# Tuning a nanobody against SdhE

The starting design is a 125-residue nanobody modelled against the FAD assembly factor SdhE from Alcanivoracaceae.

Target sequence: MSLADLKRRYRWQCRRGASEVEVVLYGYLDHHFEQDSEANRALFPKLLECADVDMLEWFTARSEPQDLELRAYVRHILGLVSTPS

Starting nanobody: QVQLVESGGGVVQPGRSLRLSCAASGSISYSLLMGWYRQAPGKQRELVASIIIINGDTNYADSVKGRFTISRDNSKNTMYLQMNSLKPEDTAVYYCYASVLTINSDGLNVLTTYWGQGTQVTVSS

This is the structural model for those sequences.
Amino acid sequence: MSLADLKRRYRWQCRRGASEVEVVLYGYLDHHFEQDSEANRALFPKLLECADVDMLEWFTARSEPQDLELRAYVRHILGLVSTPS
Amino acid sequence: QVQLVESGGGVVQPGRSLRLSCAASGSISYSLLMGWYRQAPGKQRELVASIIIINGDTNYADSVKGRFTISRDNSKNTMYLQMNSLKPEDTAVYYCYASVLTINSDGLNVLTTYWGQGTQVTVSS
Repeated sequence: MSLADLKRRYRWQCRRGASEVEVVLYGYLDHHFEQDSEANRALFPKLLECADVDMLEWFTARSEPQDLELRAYVRHILGLVSTPS
Repeated sequence: QVQLVESGGGVVQPGRSLRLSCAASGSISYSLLMGWYRQAPGKQRELVASIIIINGDTNYADSVKGRFTISRDNSKNTMYLQMNSLKPEDTAVYYCYASVLTINSDGLNVLTTYWGQGTQVTVSS
């Protein structure tokens, strides 16, 4: 599956019950995903499997992922999305 | 730091229209999500409408779908809520909000929500 095909599939999965979660996921996917490392891109489907309530807490700094790889990835995404495209 | 100022509230008869404005200052160019909440006396605050800045996707409460429209003018740093066919149950204080990424005291990027002061909308005959 091409990177463009993966991106389109993941974009569909960025539709969530919380707009705050969607805005971070879309920001990363649309502007940063393709140019990120292969290792980081492989983490995106794992992030998409997480619950909206958990991601909302992570993105607002009310908690952090217990998994250290996912924690680093969330911090990475938030740093990238904080920079205007 | 983002500051939000609402305007356009008032007292109107049922069936009339109002347009709320939310003027933003500060770092609004980094806003990722903007919208409106409302709170009626004795009720919980509820989402009215939101817009995702990067793609323009909107979300509306079922009670306002087809009557209210959220929009944004990027050149004026202003968000609007056009409220048509107003009903007495739309009576509430309306708050604009913006969610932006900020850097907290630990140097970490976090999604932070800023609120306006609120503007009263009263729909009464």

Numbering runs sequentially along each chain, and residues are the nanobody's unless assigned to the target. All structures and outcomes here are computer predictions, with nothing measured.

CDR1 and CDR2 cover a helical stretch of the target between its Ser19 and His31. CDR3 reaches across to the target's Phe59 and Ala61 and its C-terminal region, from Arg75 to Ser82. The contacts are mostly made by leucines and isoleucines.

## Around the target's Glu20 and Val23

What do S99D and L111K do together in CDR3?

Prediction: Computed binding goes down, so both are dropped. Ser99 grazes the target's Glu20, while Leu111 packs against that residue and pairs backbones with the target's Phe59. The mutant cannot be placed reliably. Aspartate may repel the glutamate, or lysine may replace leucine's packing poorly.

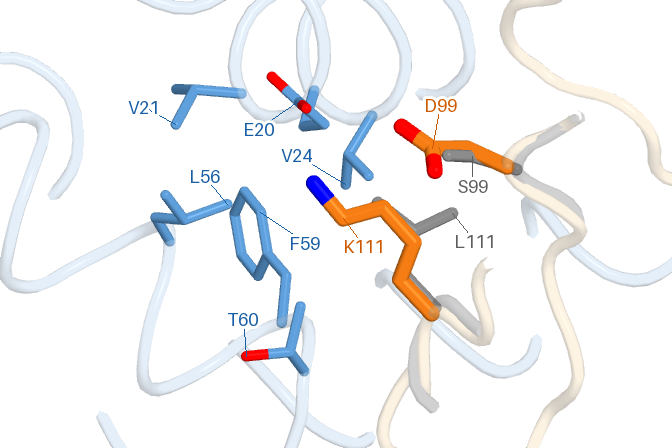
L111K and S99D laid onto the earlier pose near the target's Glu20, Val24 and Phe59, with old side chains gray, new ones orange and target residues blue. Here and below, any dashes link polar atoms that lie close in one sampled model; only those that persist from model to model count as bonds in the text.

How does Y97K, at the base of CDR3, fare?

Prediction: It ranks higher and becomes the current lead. Tyr97 has no consistent contact, whereas lysine forms a salt bridge with the target's Glu20. The charge pairing may help, as may removing the bulky ring.

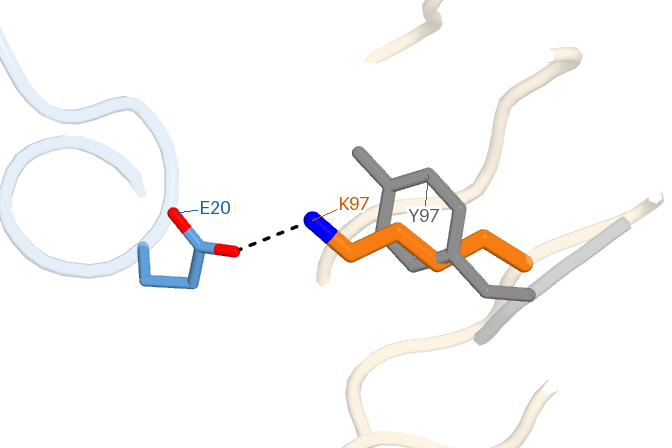
Y97K beside the target's Glu20.

What follows from L32I in CDR1 with N55Y in CDR2?

Prediction: The mutant ranks far lower and is discarded. Leu32 rests on the target's Val23 and Val81, and Asn55 brushes the target's Arg11, Tyr26 and Asp30. No dependable pose remains. Either isoleucine's branch near the backbone or tyrosine's bulk could spoil the fit.

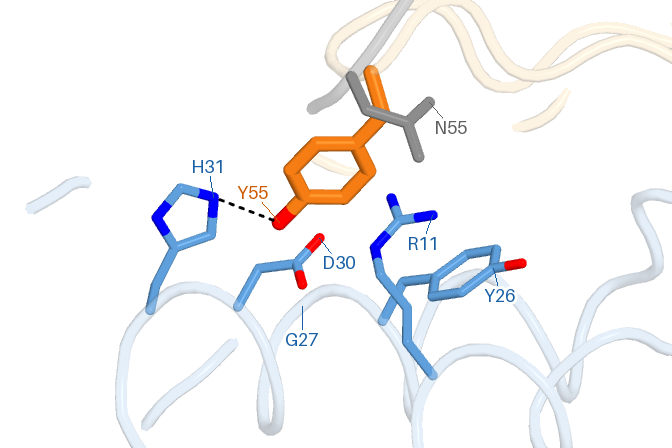
N55Y near the target's Arg11, Tyr26 and Asp30.

## The CDR2 and CDR3 contacts

What is the effect of D57L in CDR2?

Prediction: Predicted binding is improved, and Leu57 joins the lead. Aspartate makes no lasting contact, but leucine lies against the target's Tyr26, whose ring plausibly favors a nonpolar neighbor. Ile52 also gains packing on the target's Glu22, while Leu111 loses its packing on the target's Phe59.

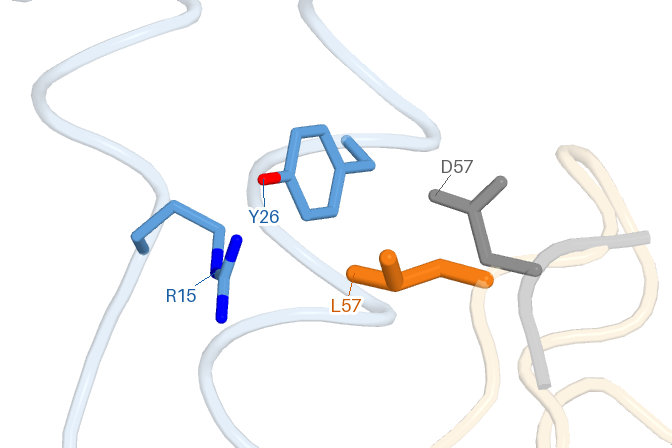
D57L with the target's Arg15 and Tyr26.

What happens with N109R in CDR3?

Prediction: It is predicted to be strongly deleterious, and the lead stands. Asn109 nestles against the target's Leu78 and Gly79, and the mutant's placement is uncertain. A long, charged arginine may not suit such a close approach to the helix.

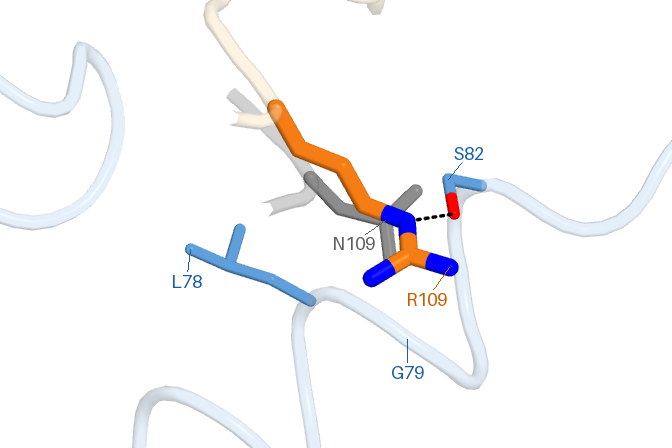
N109R by the target's Leu78, Gly79 and Ser82.

How do L32D in CDR1 and L111F in CDR3 combine?

Prediction: Computed binding falls sharply, so neither is kept. Asp32 only skims the target's Val23 and Thr83, giving up leucine's hydrophobic packing. Phe111 touches the target's Glu20, Val23 and Val24 but loses the backbone hydrogen bond. The nanobody shifts, gaining hydrogen bonds elsewhere while Leu108 and Val110 lose their packing. Either mutation could be responsible.

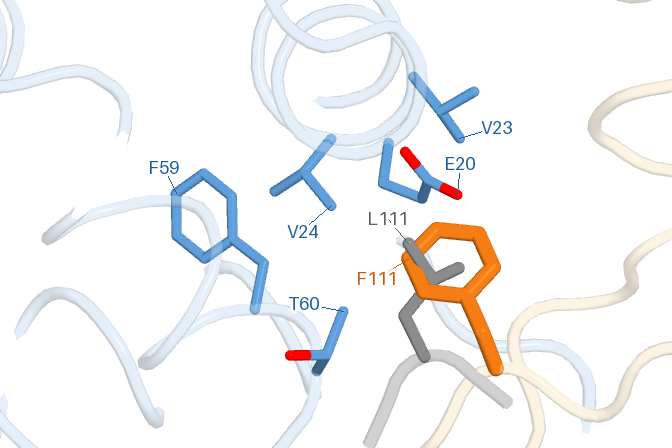
L111F among the target's Glu20, Val23, Val24 and Phe59.

## CDR1 and the middle of CDR3

What about L33F in CDR1 with N104Q in CDR3?

Prediction: This mutant is predicted to bind much worse and is set aside. Leu33 fits against the target's Ser19, Glu20 and Val23, while Asn104 only grazes the target's Ala61. No trustworthy pose emerges. Crowding by phenylalanine is a plausible cause, though it is not tested alone.

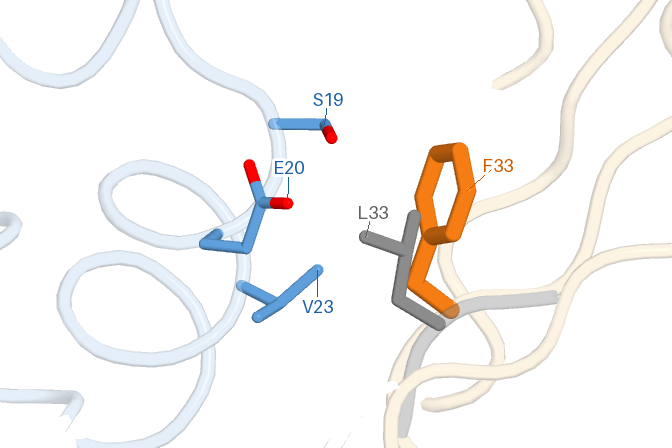
L33F facing the target's Ser19, Glu20 and Val23.

Where does Y30K in CDR1, paired with K97T, rank?

Prediction: It ranks higher, and both mutations enter the lead. Tyr30's packing on the target's Pro84 dwindles to a light touch, and Thr97 gives up the salt bridge. Meanwhile, Ser50 gains a hydrogen bond to the target's Ser19, and Asn59 to the target's Ser19 and Glu22. These may outweigh the losses, though the mutated residues' own contacts do not explain the gain.

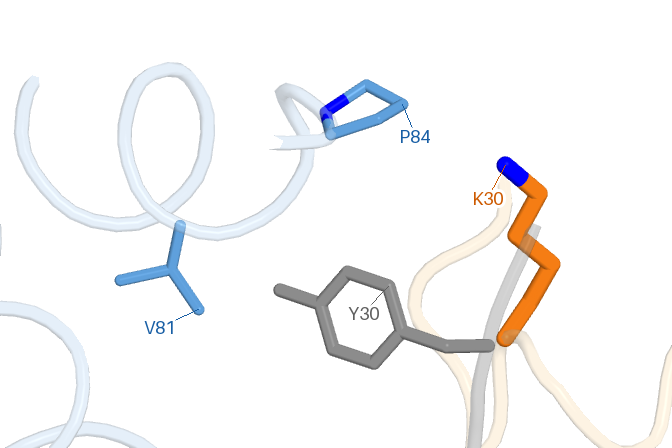
Y30K near the target's Val81 and Pro84.

What does V110F do in CDR3?

Prediction: Predicted binding is reduced, so valine stays. Both side chains lie on the target's Thr60 and Ala61, so the ring finds no new partner. Asn59 even gains a hydrogen bond to the target's Arg15, leaving the decline unexplained by the contacts.

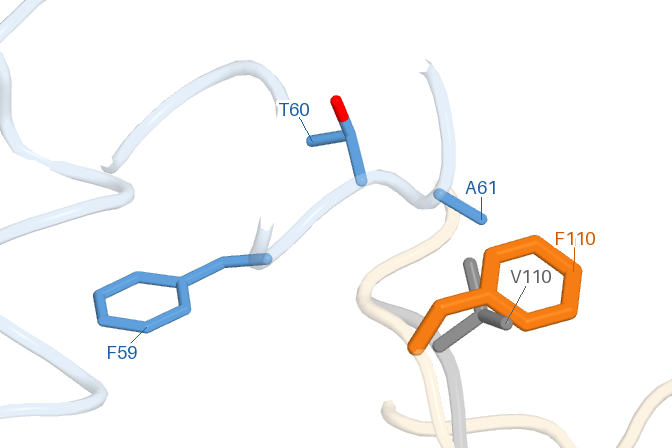
V110F against the target's Phe59, Thr60 and Ala61.

How does L33Q in CDR1 fare with L108V in CDR3?

Prediction: The pair ranks much lower and is not retained. Leu33 covers the target's Ser19, Glu20 and Val23, and Leu108 leans on the target's Arg75. The mutant has no reliable placement. Glutamine is more polar and valine shorter, so either could weaken leucine's packing.

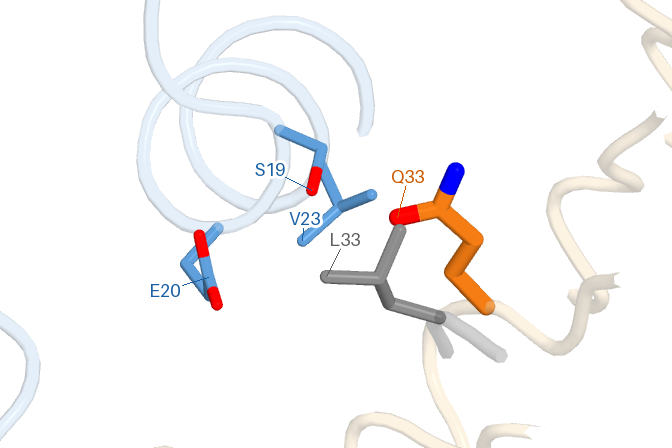
L33Q beside the target's Ser19, Glu20 and Val23.

What if CDR3 takes L101F and L108D?

Prediction: Computed binding drops steeply, and the lead is unchanged. Leu101 sits on the target's Val81 and Ser82, where a rigid ring may fit poorly. Asp108 could in principle pair with the target's Arg75, but it sacrifices leucine's nonpolar surface. With the pose uncertain, neither idea can be checked.

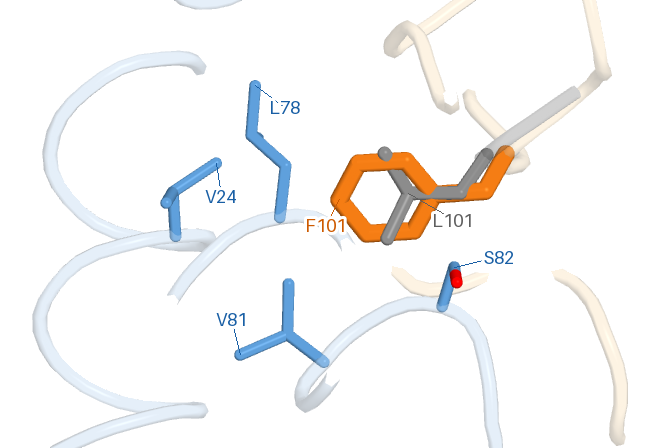
L101F near the target's Leu78, Val81 and Ser82.

## Along the target's helices

What comes of T58F in CDR2 and L111I in CDR3?

Prediction: Together they are predicted to be highly deleterious and are dropped. Position 58 makes no steady contact either way. Ile111 keeps leucine's contacts and adds packing on the target's Val24 and Phe59, but Leu33 loses the target's Val23. That loss may matter, though the contacts hardly explain so large a fall.

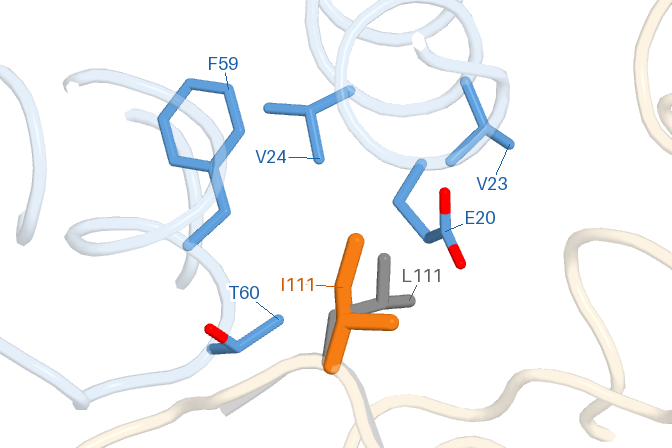
L111I among the target's Glu20, Val23, Val24 and Phe59.

How does N109R behave in the current lead, which now carries Lys30 and Thr97?

Prediction: It again ranks far lower, and asparagine stays. Arginine packs on the target's Leu78 and Gly79, but Asn109's hydrogen bond to the target's Ser82 disappears and the nanobody shifts. Both results suggest that arginine is too large here.

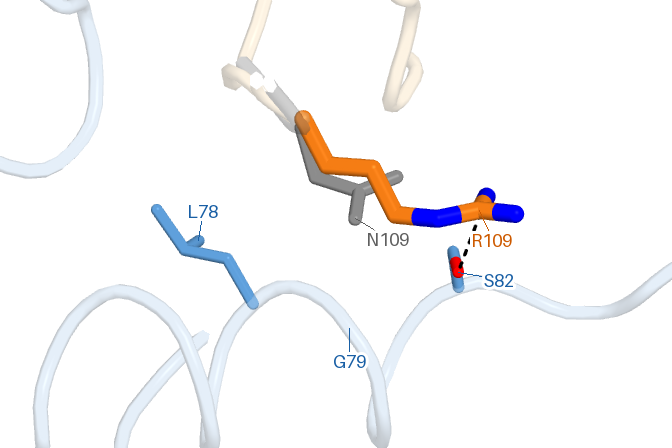
N109R alongside the target's Leu78, Gly79 and Ser82.

What do S50T in CDR2 and L101M in CDR3 bring?

Prediction: Computed binding goes up, and both are carried forward. Thr50 keeps the hydrogen bond to the target's Ser19 and adds packing there, presumably through its methyl group. Flexible Met101 retains the target's Val81 and Ser82 and also reaches its Leu78. Elsewhere, Asn59 gains a hydrogen bond to the target's Arg15, and Asn109 packs on the target's Gly79.

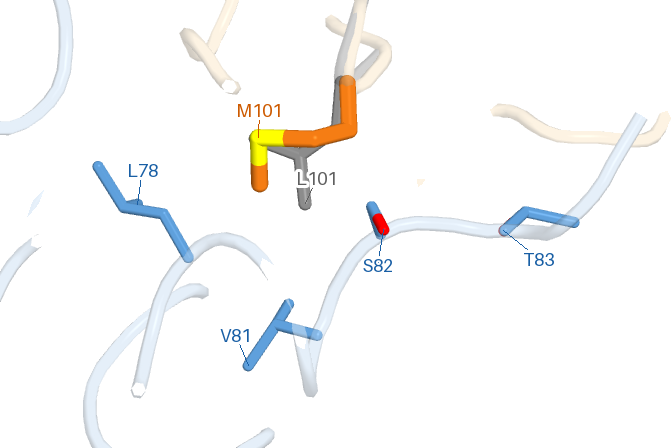
L101M with the target's Leu78, Val81 and Ser82.

What happens when the reversion T50S accompanies D106Y in CDR3?

Prediction: The mutant is predicted to bind worse, so the lead holds. Ser50 still hydrogen-bonds to the target's Ser19 but no longer packs on it, and position 106 has no stable contact as either residue. This suggests threonine's methyl helps, although D106Y may contribute to the drop.

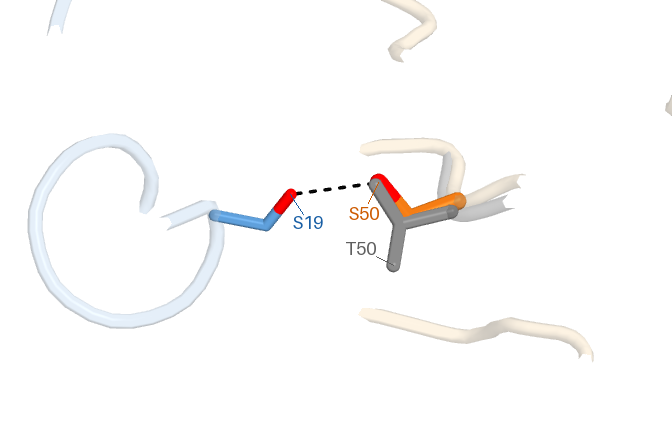
T50S next to the target's Ser19.

What is the effect of I52V in CDR2?

Prediction: Predicted binding is greatly reduced, and isoleucine remains. Ile52 spans the target's Glu22, Val23 and Tyr26, whereas valine holds only Val23. One carbon shorter, it probably cannot fill the space.

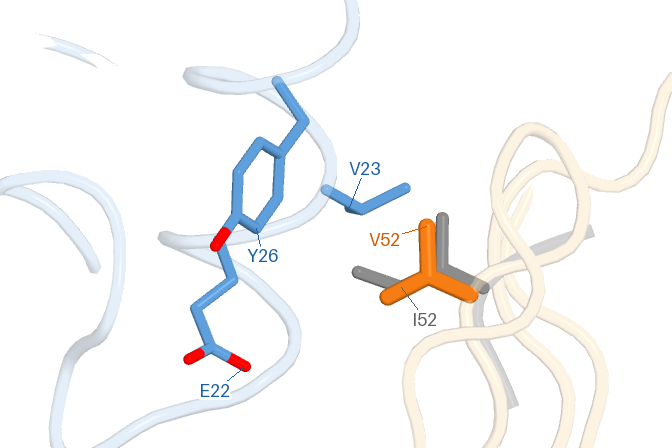
I52V facing the target's Glu22, Val23 and Tyr26.

## What SdhE wants from a binder

The best design carries Y30K, S50T, D57L, Y97T and L101M. It ranks far above the start, and its interface is predicted with confidence.

Final nanobody: QVQLVESGGGVVQPGRSLRLSCAASGSISKSLLMGWYRQAPGKQRELVATIIIINGLTNYADSVKGRFTISRDNSKNTMYLQMNSLKPEDTAVYYCTASVMTINSDGLNVLTTYWGQGTQVTVSS

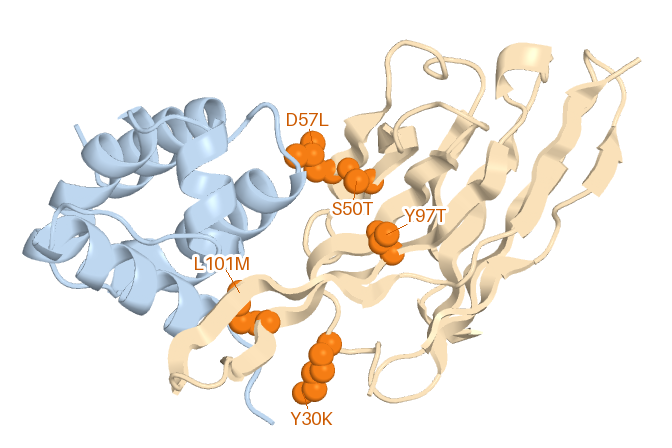
The final complex, with the target pale blue, the nanobody pale orange and side chains that differ from the start as orange spheres.

The predictions favor closely fitted aliphatic side chains on the target's Ser19 to His31 stretch: Leu33, Ile52, Ile54 and Leu57. Beside them, the compact polar residues Thr50 and Asn59 supply hydrogen bonds, reaching the target's Arg15, Ser19 and Glu22 between them. A salt bridge to the target's Glu20 appears optional.

In CDR3, they favor flexible Met101, nonpolar Leu108 and compact Asn109 along the target's C-terminal helix. Val110 covers the target's Thr60 and Ala61, and Leu111 pairs backbones with the target's Phe59.

They disfavor shortening Ile52, enlarging Val110 to phenylalanine and placing arginine at 109. Every mutant that replaces Leu32, Leu33, Leu108 or Leu111 also ranks lower, but each carries two mutations, so the case for keeping any one of these leucines is less certain.